# Fitting a helical minibinder to a poxvirus superoxide dismutase-like protein

A surface that mixes greasy and polar groups poses an awkward chemical problem: a partner must cover the hydrocarbon without depriving the polar atoms of hydrogen bonds. The site on this superoxide dismutase-like protein from Chordopoxvirinae was of that kind, with strands bearing aliphatic and aromatic side chains beside a helical stretch carrying both charges. All structures and binding effects described here were computed, and none was measured.

Target sequence: MNRYYRYYEFNKVIRRAVCLLKGTNIQGVINFEQLENGINIIFGVILGLREGYHGIHIHELGDETDGASSCGSHFNPNNRHHGSPNDEERHIGDLGNIYANKHGISYVYMIDGQISLDNENSIIGRALIIKENEDDFGRGNAEKSHIDGNSGKGIAWGIIGISN

Starting binder, 79 residues: SEEKDREKVLAKKGAFFDHLQQGREEEARKVLREFAEILATMKDEYAQKLQEAIQEFLASFDSPEKALSIMAKFKRAFR

Co-folded model of the target and the binder:
């Protein structure tokens, strides 16, 4: 049985955030719930994606003045290399991949221990970005593999804001 | 018996979200149908509300228009 889901059942949610994602024919809502033990639950739905895997990353800047392009690099306050969410060596913003079905629907559910809503490395006010291609976790042969997992351009983005 | 019913509910919730997280949609649908069968044997108001949420979620898999907020609704029903 998945122990991490039971962990949510025994820890109070102490802070919430939300991100309204937008892109060309893409829309989504992603919620963040930080538990009292510091774990974040990330969940929501995204519509309009090509079937398959898509990289999902938090970028350092909530500057949407040029869409995803103005949001800067992956949020990386600890100066680490790109990785998977399960790697010790990862950007804080490295949330891995989501899957979209044949109808273009992605049901997002993730548990993450590195992001935060309430310390000096808070993700509040930063951007959540969905990528056109799968994140290879820094393990591919492409030059950009170690930078952004060779996941390509941002195709949907939004600002992570405090929610009720 | 209430403790055993709670453990069954938690087990199904966990399995469902595990499948979703891994992109195994058909397995997630199967777990939801099994979950609904268990809930149908229970008479309390929580089980009825949860069963209604499960049916709405199952319908959302083929209806993009309904899917956008369903995870938040579903998770609230599971609390």
């Amino acid at each position: 049985m998945n122990r991490y889901y039971r962990y949510y059942e025994f820890n109070k949610v102490i802070r919430r955030a939300v991100c309204l994602l937008k892109g060309t024919n893409i829309q989504g809502v992603i919620n963040f719930e930080q538990l009292e033990n510091g774990i974040n639950i990330i969940f929501g739905v995204i519509l309009g994606l090509r079937e398959g895997y898509h990289g999902i990353h938090i970028h350092e800047l909530g500057d949407e003045t040029d869409g995803a392009s103005s949001c800067g690099s992956h949020f990386n306050p600890n100066n680490r290399h790109h990785g998977s969410p399960n790697d010790e060596e990862r950007h804080i913003g490295d949330l891995g991949n989501i899957y979209a079905n044949k109808h273009g629907i992605s049901y997002v559910y993730m548990i993450d221990g590195q992001i935060s809503l309430d310390n000096e490395n808070s993700i509040i006010g930063r951007a959540l970005i969905i990528k056109e291609n799968e994140d290879d976790f820094g393990r591919g042969n492409a030059e950009k593999s170690h930078i952004d997992g060779n996941s390509g351009k941002g195709i949907a983005w939004g600002i992570i804001g405090i929610s009720n | 018996s209430e403790e055993k019913d709670r453990e069954k509910v938690l087990a199904k919730k966990g399995a469902f979200f595990d499948h979703l997280q891994q992109g195994r949609e058909e397995e997630a649908r199967k777990v939801l149908r099994e979950f609904a069968e268990i809930l149908a044997t229970m008479k309390d108001e929580y089980a009825q509300k949860l069963q209604e949420a499960i049916q709405e979620f199952l319908a959302s898999f083929d209806s993009p228009e309904k899917a956008l907020s369903i995870m938040a609704k579903f998770k609230r029903a599971f609390r």

Each trial altered the binder and was compared with the reference, the best design up to that point.

## The strand face and the helices around it

Trial 1 made the swap P64→K in helix 4, and predicted affinity fell. The proline had packed against target L47 and I105, whereas the lysine variant had no reliable pose. A flexible, charged chain was probably a poor substitute for a compact ring on this greasy patch.

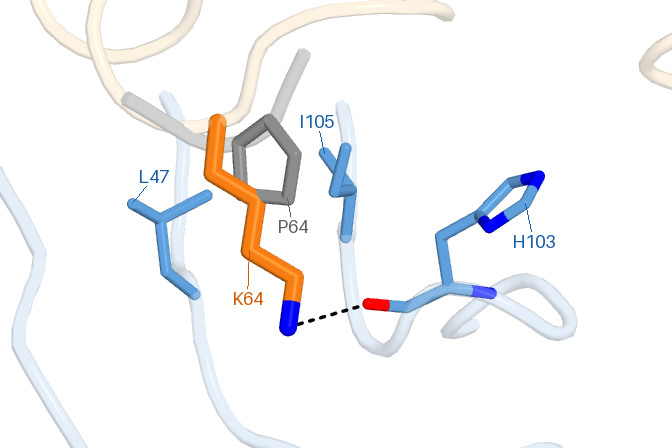
P64→K near target L47, H103 and I105, with the old side chain gray, the new one orange and target residues blue. These views use one predicted model apiece and draw its polar contacts as dashes; the text goes by what most predictions agree on, which may be fewer bonds.

With F61→N, in the loop before helix 4, trial 2 gave a binder expected to be far weaker. F61 had lain against target Y107 while hydrogen-bonding to it through the backbone. The variant could not be placed with confidence, suggesting that a small amide could not replace the nonpolar cover.

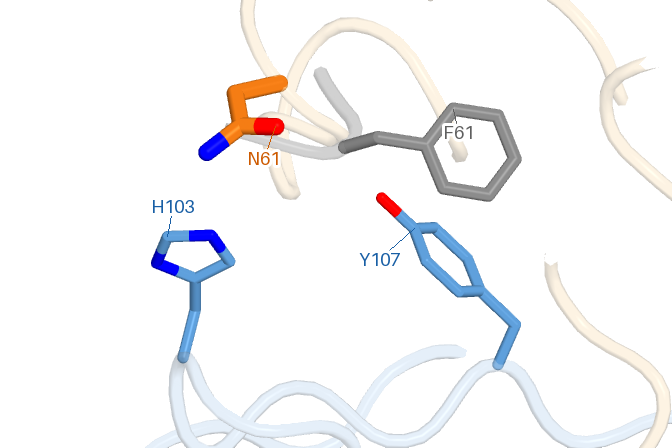
F61→N near target H103 and Y107, with the variant laid onto the earlier pose.

A15→K, in helix 1, left predicted affinity about level in trial 3. The alanine had only grazed target M1, and the lysine found no lasting partner. Binder F61 gained a backbone hydrogen bond to target N101 and binder D62 settled against target H103, without evident benefit.

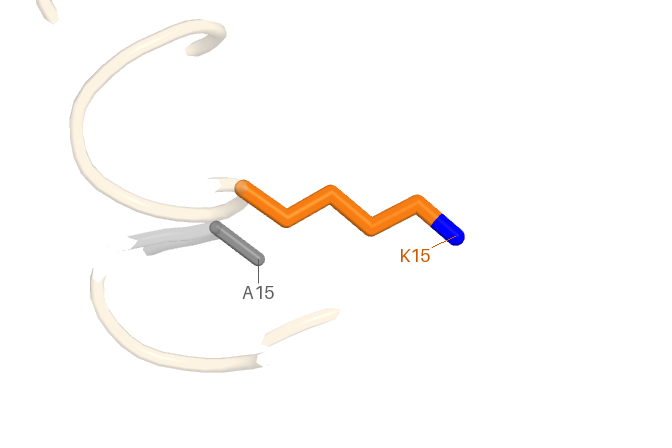
A15→K, with no target residue close enough to be drawn.

Trial 4 reversed a charge in helix 2 with K30→E, and the design was less likely to bind, by the model. K30 had made no steady contact with the target, so the contacts explained neither the decline nor the variant's uncertain pose.

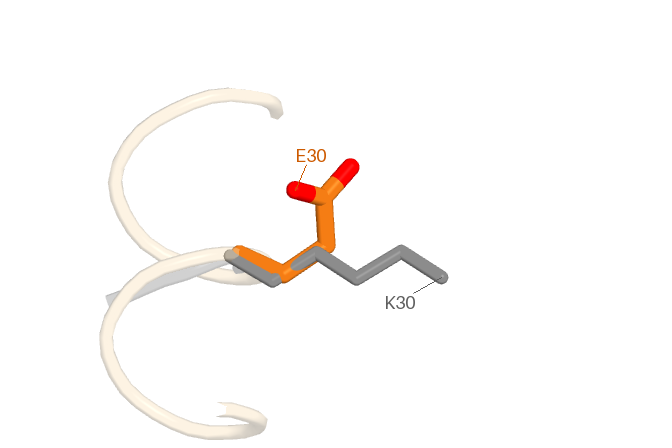
K30→E laid onto the earlier pose, with no target residue close enough to be drawn.

In trial 5, A67→I in helix 4 lowered predicted affinity. The alanine's methyl group had rested on target I105, but with isoleucine no dependable pose emerged. The branched chain may have been too large for the space, and it is also less suited to a helix.

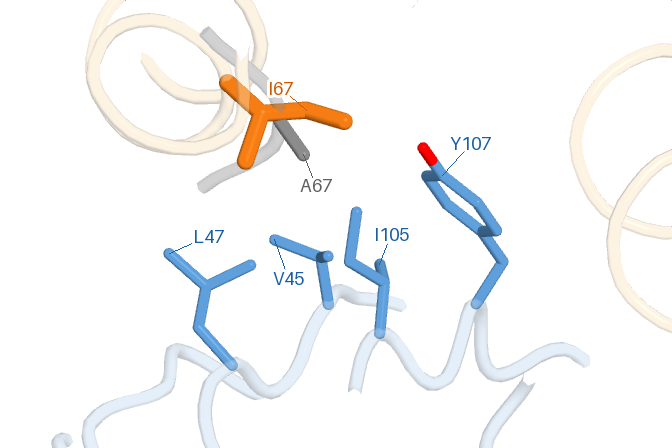
A67→I among target V45, L47, I105 and Y107.

## The tyrosines and the margins of the site

The swap in trial 6, F17→V in helix 1, produced what was expected to be a weaker binder. Phenylalanine had spanned target Y5 and Y109, while valine touched Y4 instead, and binder F61 lost its backbone hydrogen bond to target Y107. A broad ring apparently covered these tyrosines better than a short branched chain.

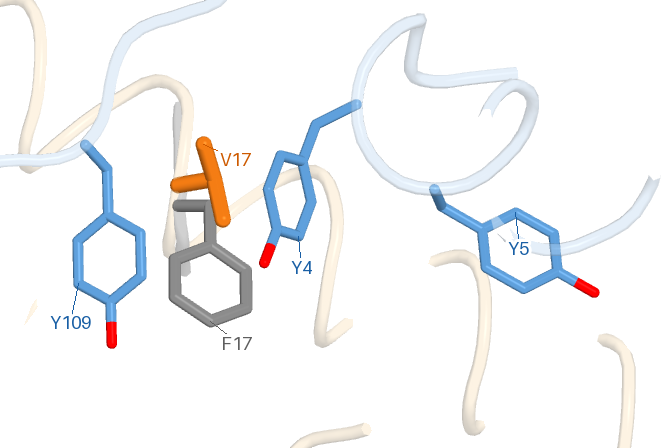
F17→V beside target Y4, Y5 and Y109.

Trial 7 combined F61→L/R79→H, and predicted affinity dropped. Leucine kept both loop contacts with target Y107. At the binder's C-terminus, histidine packed on target Y8, giving up the arginine's salt bridge to target E33 along with its proximity to the like charge of target R16. Binder S60 also lost its hydrogen bonds to Y107. The cost could not be assigned to either swap alone.

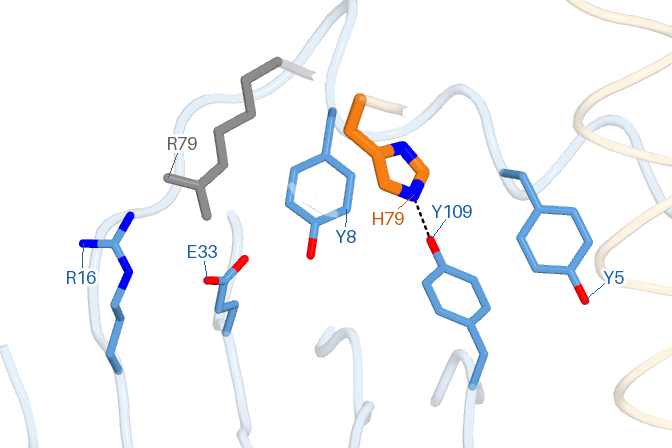
R79→H near target Y5, Y8, R16, E33 and Y109.

Trial 8 paired S60→N/L68→Q, and predicted affinity rose. At the end of helix 3, the serine's hydrogen bonds to target Y107 gave way to a glancing touch by asparagine. In helix 4, leucine had covered target Q27, G28, V29 and L47, whereas glutamine lay on V29 and V45. Glutamine can pack with its methylenes while leaving its amide in water, which might suit the border of a greasy patch. The contacts offered no clear reason for the gain, however, and neither swap was tested alone. Both were carried into the new reference.

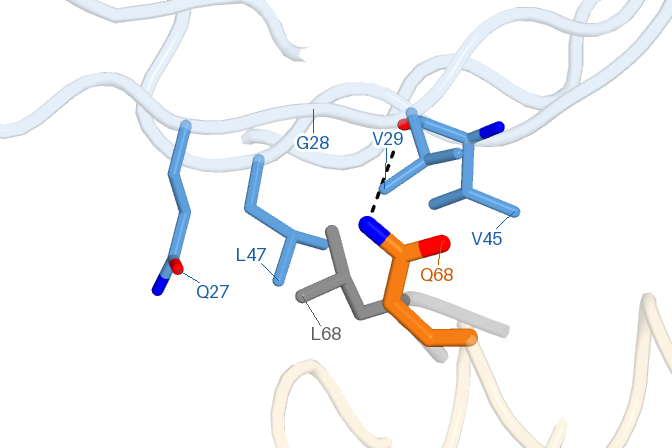
L68→Q near target Q27, G28, V29, V45 and L47.

After G23→I in trial 9, the design was far less likely to bind, by the model. This glycine, in the loop after helix 1, had just brushed target Y53 and Y99, and the variant had no trustworthy pose. Isoleucine may have crowded those rings or resisted a turn that glycine makes easily.

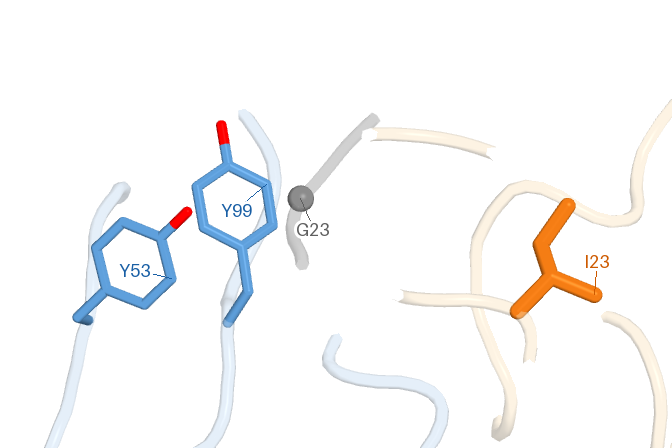
G23→I near target Y53 and Y99, with the variant laid onto the earlier pose.

## The target's N-terminal stretch and the H103 loop

Trial 10 introduced A11→D in helix 1, with little change in predicted affinity. Neither residue engaged the target steadily, so the added charge presumably stayed in water.

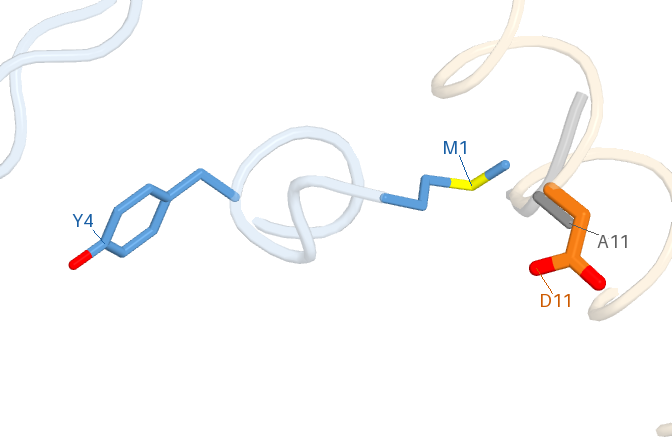
A11→D near target M1 and Y4.

R6→K, early in the same helix, left the binder of trial 11 about as likely to bind, by the model. The arginine's salt bridge to target E9 disappeared, and lysine formed no regular contact. That ion pair seemed to be worth little, as is common for exposed charges.

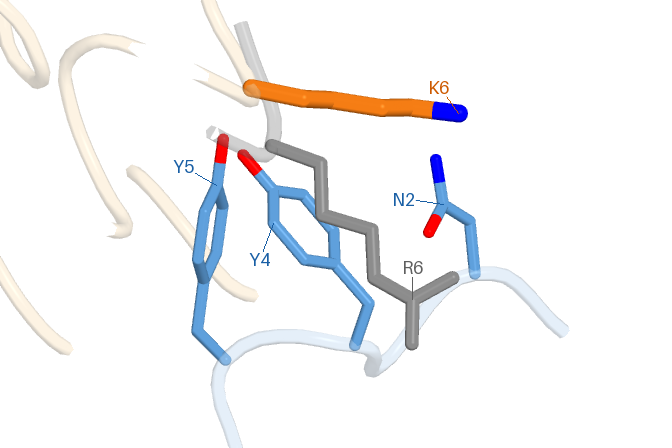
R6→K near target N2, Y4 and Y5, with the old binder laid onto the new pose.

In trial 12, A11→P/D62→H kept predicted affinity roughly steady. Position 11 remained clear of the target, and the histidine in the loop packed on target H103 as aspartate had. Binder K13 and F17 lost touch with target Y5 at no apparent net cost, even though proline can distort a helix.

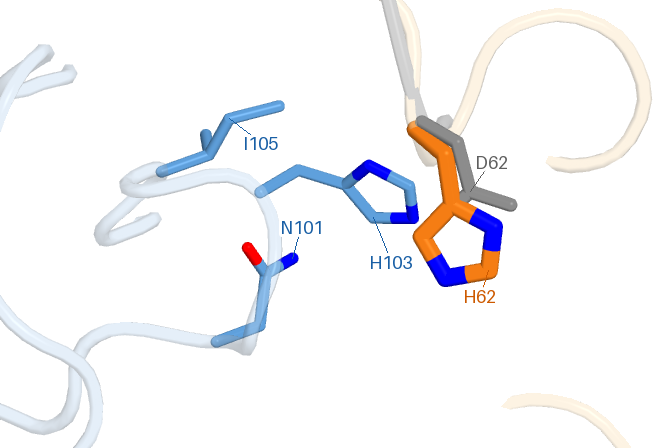
D62→H beside target N101, H103 and I105.

Trial 13 tried P64→F, and predicted affinity fell steeply. Where proline had packed on target I105, phenylalanine merely skimmed L47, H103 and I105, and the binder shifted on the target. Taken with the lysine result, this suggested that the start of helix 4 needed proline's small size or rigidity, and that hydrophobicity alone was insufficient.

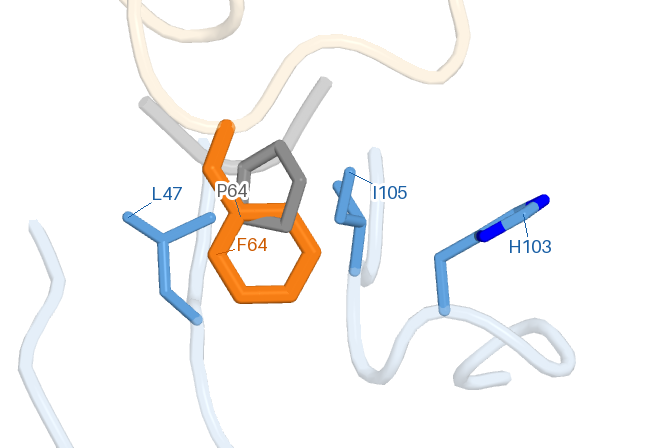
P64→F near target L47, H103 and I105.

The A11→F/D62→N variant of trial 14 was expected to bind about as well as the reference. The new ring found no stable partner, and asparagine preserved the packing on target H103. That contact did not appear to require a negative charge.

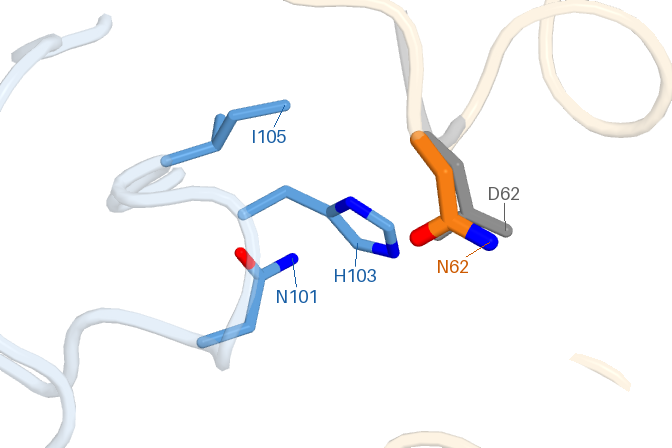
D62→N beside target N101, H103 and I105.

With G14→E in helix 1, trial 15 yielded a binder expected to be stronger. Glycine had scarcely reached target Y4 and Y5, while glutamate packed on target M1. Neighbouring binder residues found new partners: L10 met target E9, K13 moved from target Y5 to Y109, and Q21 made a backbone hydrogen bond to target Y53. Glutamate probably steadied the helix, and its charge may have complemented target R3 and R6. This design became the reference.

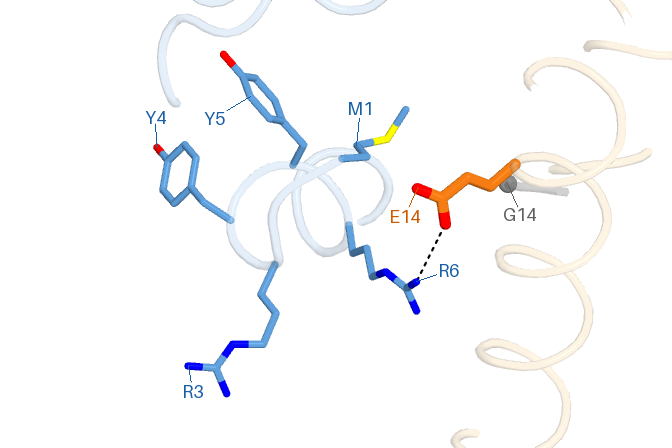
G14→E near target M1, R3, Y4, Y5 and R6.

Trial 16 placed E7→F in helix 1, and predicted affinity hardly moved. The glutamate had lacked a steady partner, and the ring now packed on target Y7, while binder Q22 lost a backbone hydrogen bond to target Y53. An extra aromatic contact at the rim thus brought no net advantage.

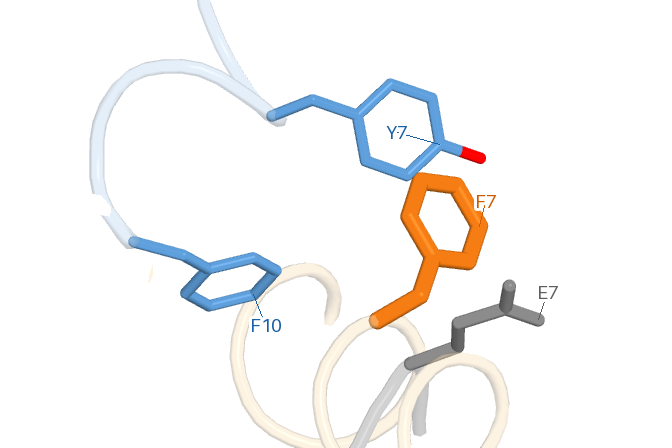
E7→F near target Y7 and F10.

## The cluster around target Y107

Trial 17 made L20→F/F57→Y, in helices 1 and 3, and the result was expected to be a much weaker binder. Leucine had lightly touched target Y99 and Y107, whereas phenylalanine packed on Y107 and Y109; position 57 stayed against Y107. The pose shifted, and the L10, K13 and Q21 contacts gained in trial 15 were lost. The added bulk may have overfilled the cluster, though the two swaps were not separated.

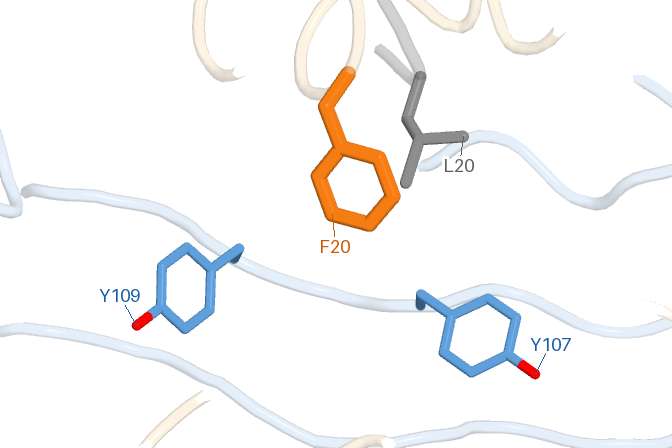
L20→F beside target Y107 and Y109.

In trial 18, the loop swap F61→M raised predicted affinity. Methionine retained both the packing and the backbone hydrogen bond to target Y107. Binder L20 now packed on that ring too, while binder E25 let go of target N101. An unbranched, flexible chain plausibly supplied the nonpolar cover that asparagine lacked while fitting more easily than phenylalanine or leucine, although leucine had been tried only with a second swap. Methionine was kept.

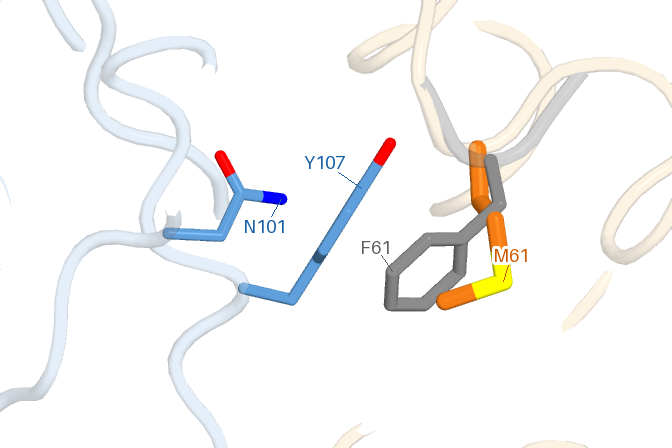
F61→M near target N101 and Y107.

## What the site asked of a binder

The best design overall carried G14→E/S60→N/F61→M/L68→Q, and its predicted affinity was far above that of the start. In its confidently modelled interface, binder E14 formed a salt bridge with target R6, and binder K13 and K75 paired with target E9 and E33, respectively.

Final binder: SEEKDREKVLAKKEAFFDHLQQGREEEARKVLREFAEILATMKDEYAQKLQEAIQEFLANMDSPEKAQSIMAKFKRAFR

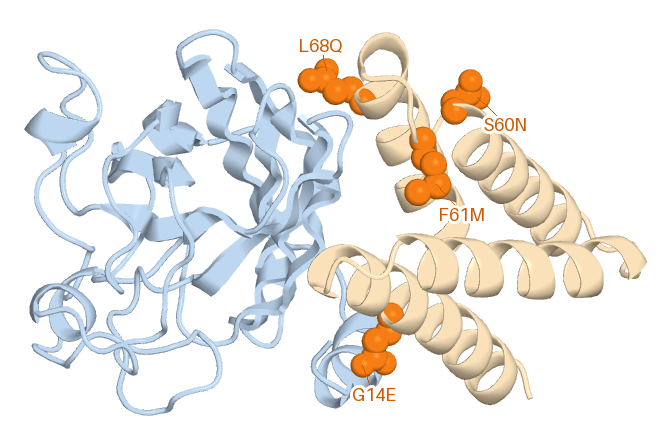
The final complex, with the target pale blue, the binder pale orange and side chains that differ from the start as orange spheres.

The predictions favored a close-fitting nonpolar shell around target Y107, supplied by binder L20, F57, M61, A67 and M71, with flexible methionine at 61 and its backbone hydrogen bond intact. They also favored an aromatic ring at binder 17 against target Y109, proline at 64 on target L47 and I105, and small residues at 23 and 67. Toward the edges, they preferred glutamate at 14 facing the target's arginines and, as a pair, asparagine at 60 with glutamine at 68. Binder positions 6, 7, 11, 15 and 62 tolerated the replacements tried.

The changes to avoid, by the model, were a small polar residue at 61, a short branched one at 17, added bulk at 23, 64 or 67, joint enlargement of 20 and 57, and charge reversal at 30.